The target is the bacterial Enterocin A immunity protein: MKWFAGGSERSVKALELIQNLQNSIEGKSEQKEISQLFQRYQSELESNASSVPFILSRMNVELFEVLTKHKINLSSEQLELLKELQKLSQIRYGY

The starting design is a 93-residue minibinder: GEEEIERTIDEASGLIDKVPERELIRIFWRLLNAFKKGNEKAKERAKKLLQRIVKRVAKRFGEERVAYIAENVENGSDQNADNAFVLFVALMQ

Co-folded model of the target and the binder:
Amino acid sequence: MKWFAGGSERSVKALELIQNLQNSIEGKSEQKEISQLFQRYQSELESNASSVPFILSRMNVELFEVLTKHKINLSSEQLELLKELQKLSQIRYGY
Amino acid sequence: GEEEIERTIDEASGLIDKVPERELIRIFWRLLNAFKKGNEKAKERAKKLLQRIVKRVAKRFGEERVAYIAENVENGSDQNADNAFVLFVALMQ
């Protein structure tokens, strides 16, 4: 039997966004550290190690360090995906 | 419209030095949207206000830690502004 039940709706959304981010990185060697970071947090989300906002908050801290250290300039697609992912770690962004 | 963008910028200008740091993400987001939608004058005003936000948080985090955010704001393209926002949200976690 096949079923599509994920964990929480938020966890399913986070995993989808991370997968899209991983796809956007494929073949970009300068972004390998980001890919490894996403892989670790993807595993945490799949295992329900802690709440989604906690997992994503920790991911954001590491992402900041990697992006800043290497002065990584993300594509428009990657930036849109990350903004959506960051909304899951924050309740109030806009209005 | 143009009037709404101007109002957003005016409101943000009055708030940056007065609100708690936890509110700065929201102000940054509103200024980012005004920057992307605005004409050249609005973009320049919004950019200067984004620079003020970065200067404020630099007092806490240090100039080196926020330098890449500041660089992205200075460069001033829509993509660089988006990059600055993603970095800012990540920093403020």
């Amino acid at each position: 039997m096949k079923w599509f039940a994920g964990g929480s709706e938020r966890s399913v959304k986070a995993l989808e966004l991370i997968q899209n981010l991983q796809n956007s990185i494929e073949g970009k060697s300068e972004q390998k550290e980001i890919s490894q970071l996403f892989q670790r947090y993807q595993s945490e989300l799949e295992s329900n190690a802690s709440s989604v906002p906690f997992i994503l908050s920790r991911m954001n801290v590491e992402l900041f360090e990697v992006l800043t250290k290497h002065k990584i300039n993300l594509s428009s697609e990657q930036l849109e995906l990350l903004k959506e992912l960051q909304k899951l770690s924050q309740i109030r962004y806009g209005y | 419209g143009e009037e709404e963008i101007e109002r957003t910028i005016d409101e943000a200008s009055g708030l940056i030095d007065k609100v708690p740091e936890r509110e700065l993400i929201r102000i940054f987001w509103r200024l980012l949207n005004a920057f992307k939608k605005g004409n050249e004058k609005a973009k320049e005003r919004a950019k200067k206000l984004l620079q003020r936000i970065v200067k404020r948080v630099a007092k806490r985090f240090g100039e080196e830690r926020v330098a890449y955010i500041a660089e992205n704001v200075e460069n001033g393209s829509d993509q660089n502004a988006d990059n600055a926002f993603v970095l800012f949200v990540a920093l403020m976690q």

Binder helices 4 and 5 cover a largely nonpolar site formed by target F64, L67, L79 and L82, bordered by charged residues and the loop from K71 to S75. Binder helix 2 reaches Y93 in the target's tail. All structures and binding effects described here are computed, and none has been measured.

Q: The first trial applies R30->Y/L91->K to the starting binder. How does it fare?

A: It ranks far lower. Binder R30 has no stable contact, whereas L91 rests against target F64. The variant cannot be placed reliably on the target, plausibly because lysine brings a charge to that aromatic patch.

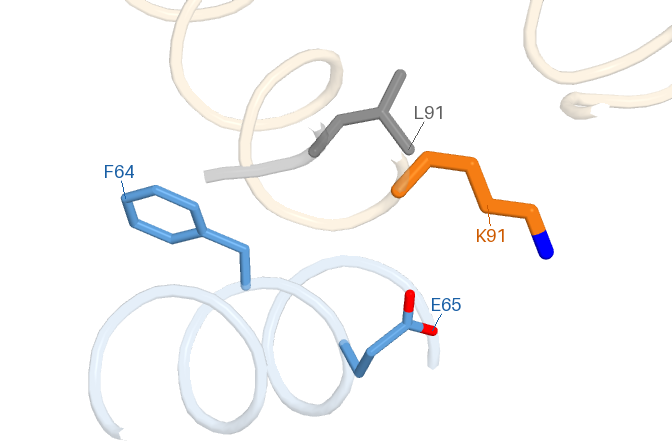
L91->K near target F64 and E65, with the old side chain gray, the new one orange and target residues blue. In every panel, a dashed line is a polar contact in that particular model; the text follows the consensus of the predictions, so the two can differ.

Q: What follows from W29->Q/R65->V?

A: Predicted affinity is much lower than for the starting design, which remains the incumbent, or best so far. Binder W29 lies against target Y93, while R65 covers target F64 and forms a salt bridge with E65. No dependable complex emerges after the mutations, and either loss could be responsible.

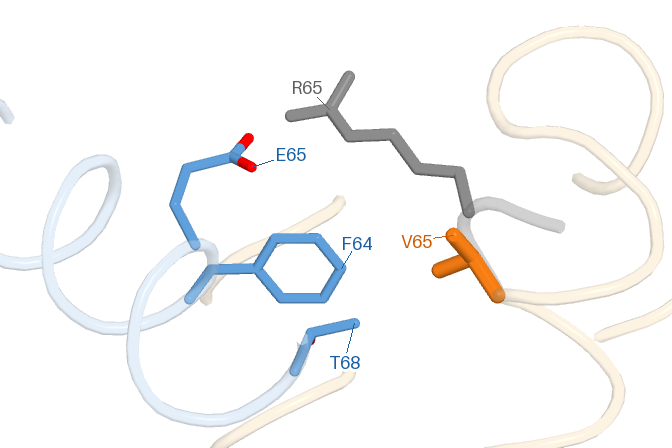
R65->V, overlaid on the earlier pose, with target F64, E65 and T68.

Q: How does R26->H/A90->L compare?

A: It outperforms the start in silico and becomes the incumbent. Binder R26 only grazes target G94, but histidine hydrogen-bonds to its backbone and contacts Y95. Leucine keeps alanine's contacts with target N60 and F64 and adds L63, probably filling nonpolar space. Binder E23 also gains a hydrogen bond to target Y95. Either mutation may supply the benefit.

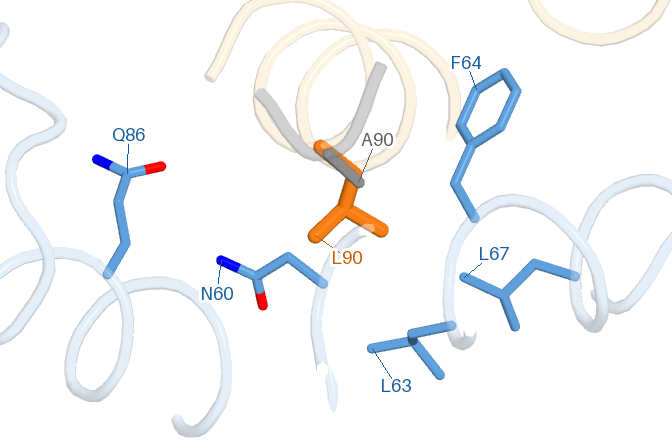
A90->L among target N60, L63, F64 and L67.

Q: What does I25->L/L90->D do?

A: The pair is predicted to be very harmful. Binder I25 touches target Y93, and leucine is a conservative replacement. Aspartate puts a charge where L90 meets target L63 and F64, making it the likelier reason that no convincing binding mode appears.

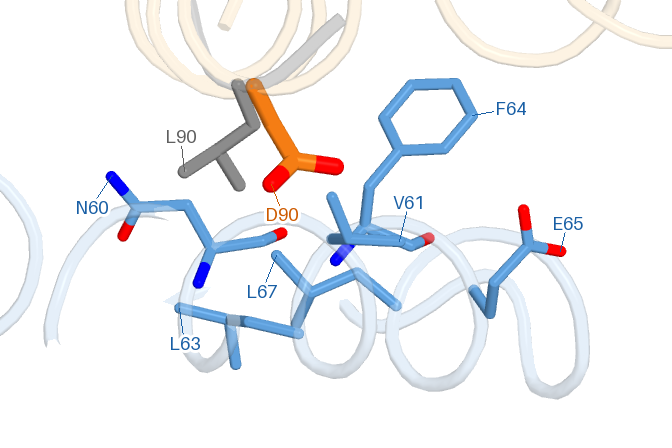
L90->D, overlaid on the earlier pose, with target N60, L63 and F64.

Q: Where does N72->D/F85->Y rank?

A: It ranks lower than the incumbent. Binder position 72 loses a faint contact with target N73, and the ring at 85 shifts from target Y93 to K83. Hydrogen bonds from binder E23 and H26 to the target's tail also vanish, so the added hydroxyl may unsettle that region.

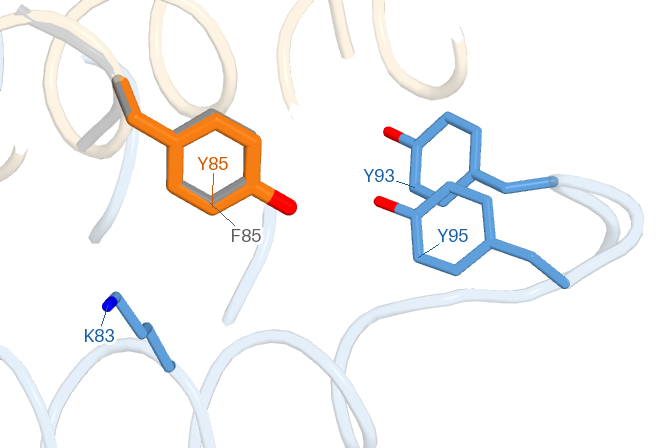
F85->Y beside target K83, Y93 and Y95.

Q: What is the effect of I25->L/L87->R?

A: It is predicted to be harmless but no gain, so the incumbent stays. Binder L25 still meets target Y93. R87 retains contact with target F64 and trades packing against L67 for hydrogen bonds to the L67 and I72 backbones, while binder Y68 loses contacts in the same area. These changes may cancel out.

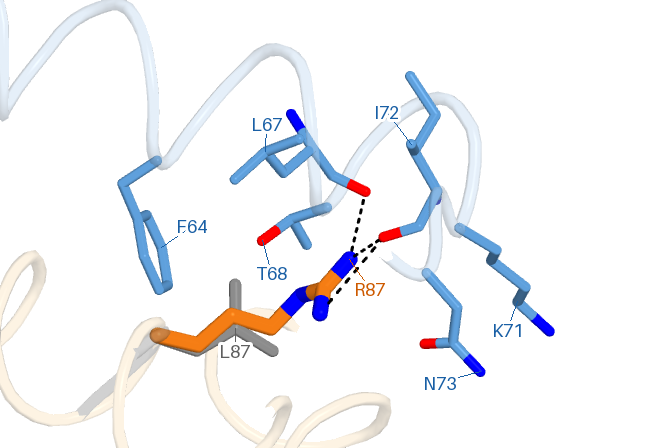
L87->R with target F64, L67 and I72.

Q: How does F35->Y/V86->I perform?

A: Predicted affinity is higher, and both mutations carry forward. Binder position 35 makes no lasting target contact with either ring. Isoleucine touches the same target L79, L82 and K83 as valine, and binder N80 gains a hydrogen bond to target N73. The extra carbon may fit more snugly, though the contacts do not establish that.

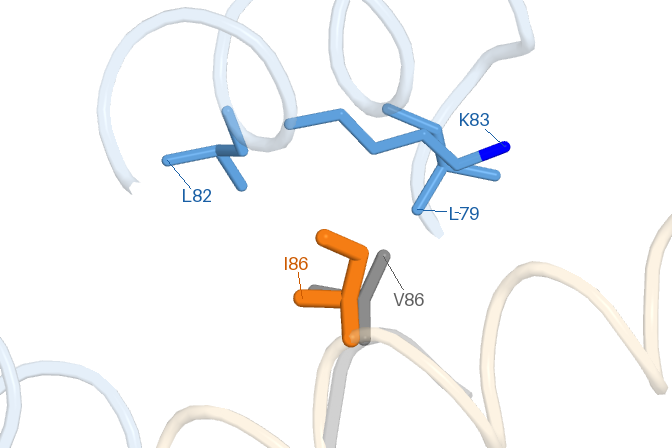
V86->I against target L79, L82 and K83.

Q: What happens with Y68->K/L90->V?

A: The variant underperforms badly in silico. Binder Y68 lies across target L67, T68, K71 and I72 and hydrogen-bonds to the backbones of the last two. Lysine lacks its broad ring, and valine has less reach than leucine toward target L63. Either could explain why the complex is no longer modelled with confidence.

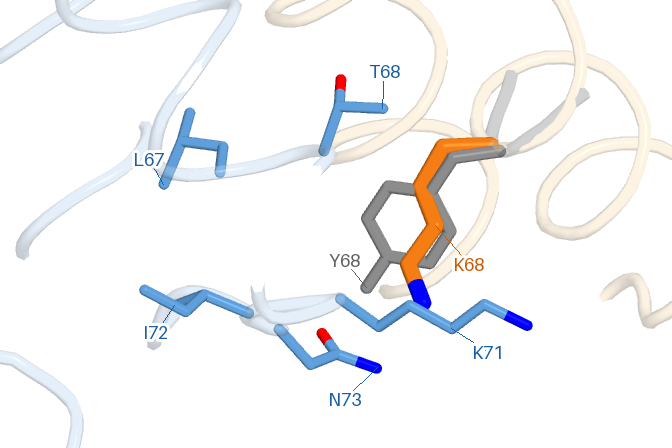
Y68->K, overlaid on the earlier pose, with target L67, T68, K71 and I72.

Q: And Y68->I/L90->S, at the same positions?

A: This ranks far lower too. Isoleucine is nonpolar but cannot reproduce tyrosine's hydrogen bonds to the target loop, and serine offers little to target L63 and F64. With no trustworthy structure for the variant, both explanations are inferences.

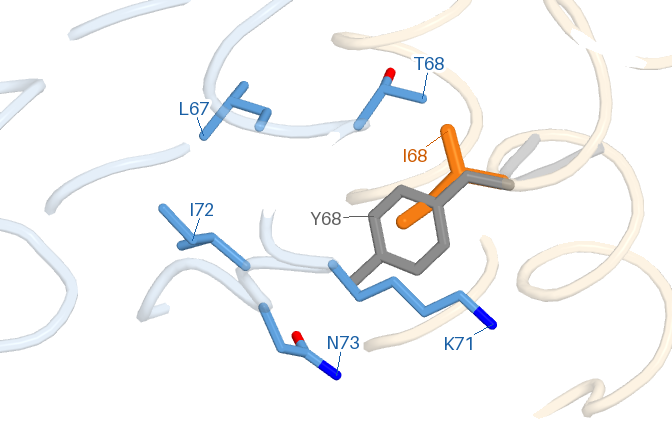
Y68->I, overlaid on the earlier pose, with target L67, K71 and I72.

Q: What comes of N83->Y/Q93->W?

A: Predicted affinity is much lower. Binder Y83 keeps asparagine's bond to the target I72 backbone and adds packing with L74 and L79, but binder I86 loses target L79. W93 exchanges glutamine's hydrogen bonds to target S57 and contact with N60 for contact with I91. Crowding or lost polar bonds may outweigh the added surface.

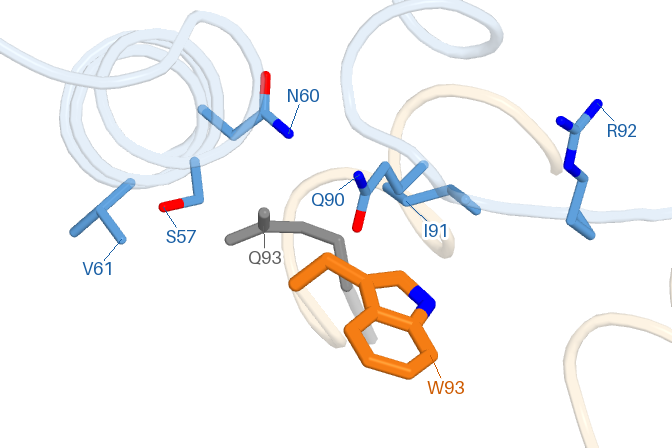
Q93->W near target S57, N60 and I91.

Q: How does V89->K/L91->M fare?

A: It underperforms the incumbent in silico. The new side chains keep their respective target partners, Q86 and F64, so direct contacts do not explain the drop. Nearby packing may loosen, as binder I69 leaves target F64 and binder I86 leaves target K83.

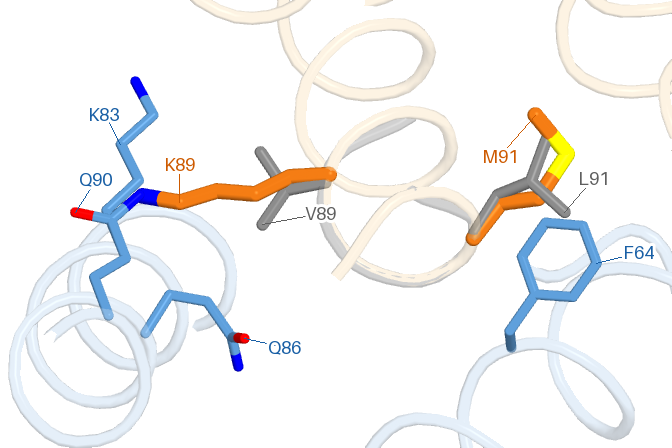
V89->K/L91->M with target F64, K83 and Q86.

Q: What is predicted for Y68->L/L91->A?

A: The combination is predicted to be strongly harmful. Binder L68 still touches target T68 and K71 but loses L67, I72 and both backbone hydrogen bonds. A91 meets target F64 with a smaller side chain, and the salt bridge from binder E71 to target K71 disappears. A weaker hold on the loop probably contributes.

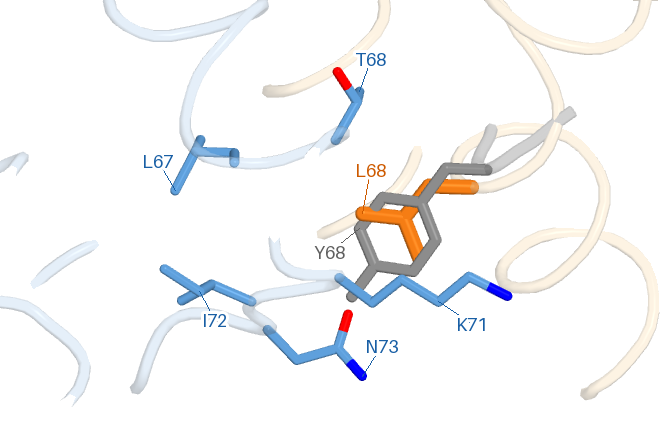
Y68->L beside target L67, T68, K71 and I72.

Q: Where does E71->M/L90->V land?

A: It ranks far below the incumbent. Methionine cannot form binder E71's salt bridge with target K71, and valine shortens the side chain facing target N60, L63 and F64. No reliable complex results. Valine at 90 has now appeared in two steep drops, though never alone.

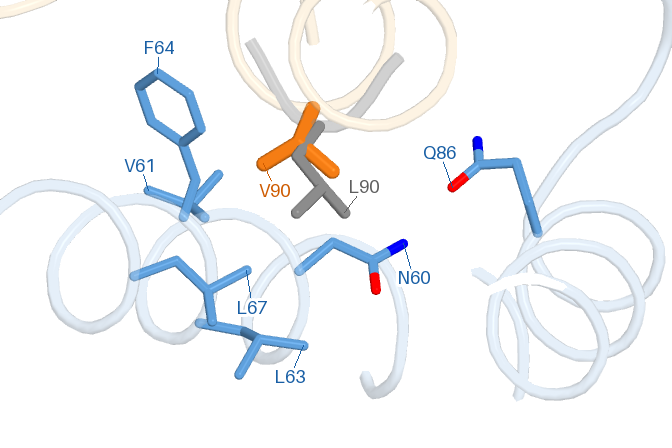
L90->V among target N60, L63 and F64.

Q: How does the design respond to N72->Q/I86->P?

A: Its predicted affinity falls sharply. Binder N72 merely brushes target N73, whereas I86 sits against target L79, L82 and K83. Proline lacks the backbone NH that a helix needs, so distortion of helix 5 is a likely reason the variant finds no clear placement.

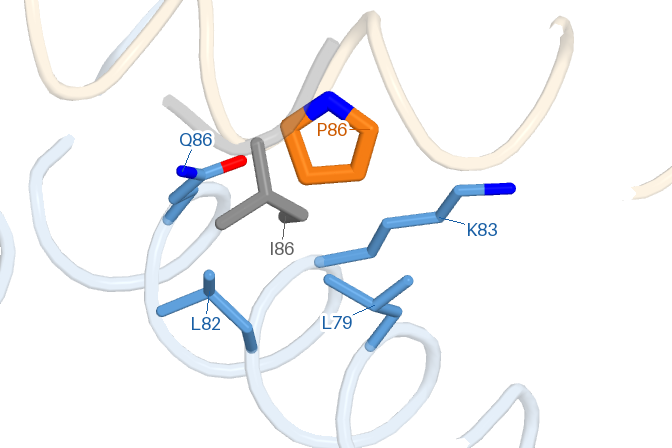
I86->P with target L79, L82 and K83.

Q: What about R65->T/L90->P?

A: It underperforms severely in silico. Threonine gives up binder R65's salt bridge to target E65, while proline removes leucine's reach to target L63 and may deform the helix end. The bound arrangement is too uncertain to show new contacts.

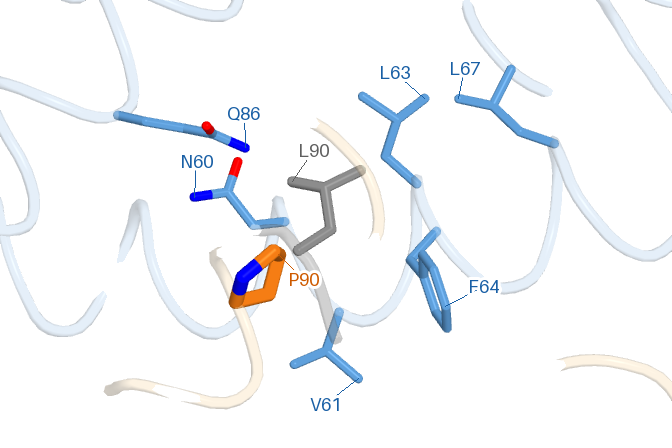
L90->P near target N60, L63 and F64.

Q: How does Q79->K/I86->F compare?

A: Predicted affinity is about unchanged, and the incumbent is kept. Binder F86 retains target L79 and L82 and extends to L63, L67, L74, Q86 and Y93. K79 swaps glutamine's hydrogen bonds with target L74 and S76 for one with N73, and binder D82 loses its salt bridge to target K83. Broader packing may be offset by these polar losses.

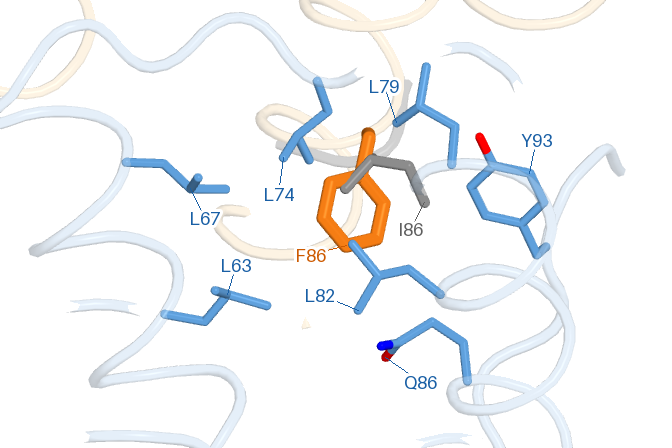
I86->F among target L63, L67, L74, L79, L82 and Y93.

Q: What results from R65->M/L90->I?

A: The variant ranks far lower. Methionine preserves some of arginine's length but none of its attraction to target E65. Isoleucine matches leucine's size but branches closer to the backbone, which may fit poorly beside target L63 and F64. No credible complex is available to separate these possibilities.

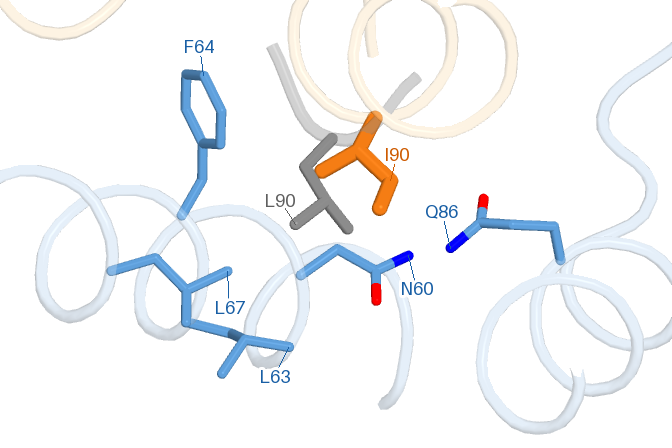
L90->I beside target N60, L63 and F64.

Q: How does I25->V/N83->Q perform?

A: It is predicted to be helpful and becomes the incumbent. Binder I25 by now only skims target R92, whereas valine nestles against target I91 and Y93. Q83 replaces asparagine's bond to the target I72 backbone with bonds to N73 and the L74 backbone, and also touches L79. Its extra length may suit the loop, although the two mutations cannot be credited separately.

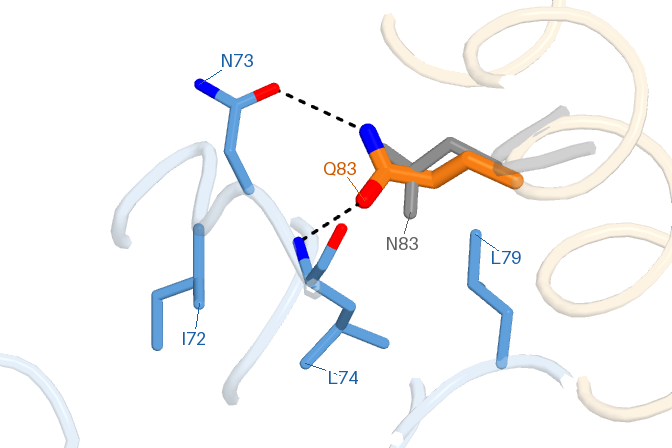
N83->Q with target I72, N73, L74 and L79.

That design is the overall best and ranks far higher than the start, carrying I25->V/R26->H/F35->Y/N83->Q/V86->I/A90->L: GEEEIERTIDEASGLIDKVPERELVHIFWRLLNAYKKGNEKAKERAKKLLQRIVKRVAKRFGEERVAYIAENVENGSDQNADQAFILFVLLMQ

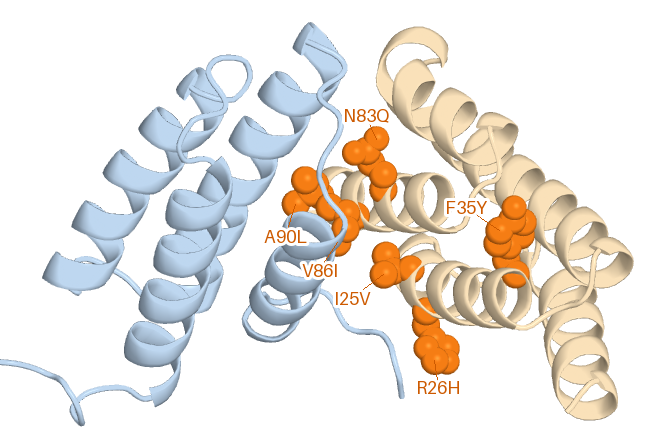
The final complex, with the target pale blue, the binder pale orange and side chains that differ from the start as orange spheres.

The predictions favor a nonpolar helical face at the center of this site. Binder L90 meets target N60, L63 and F64, and binder I69, L87 and L91 also surround that F64. Every trial replacing L90 ranks far lower, although each includes a second mutation. Binder position 86 suits a substantial hydrophobic side chain against target L79 and L82, with isoleucine retained and phenylalanine apparently tolerated.

Around that center, the favored designs pair shape with polar bonds. Binder Y68, Q79 and Q83 hydrogen-bond to the backbone of the target loop, and binder R65, E71 and D82 form salt bridges with target E65, K71 and K83. Binder V25, H26, W29 and F85 gather around the target's tail at Y93, while binder Q93 offers an amide to target N60.

The predictions argue against proline in helix 5, small or charged residues at binder positions 90 and 91, and removal of binder Y68 or R65. Charge near the center appears tolerable when it finds backbone partners, as arginine at 87 does, and added bulk shows no predicted benefit when existing polar bonds are lost along with it.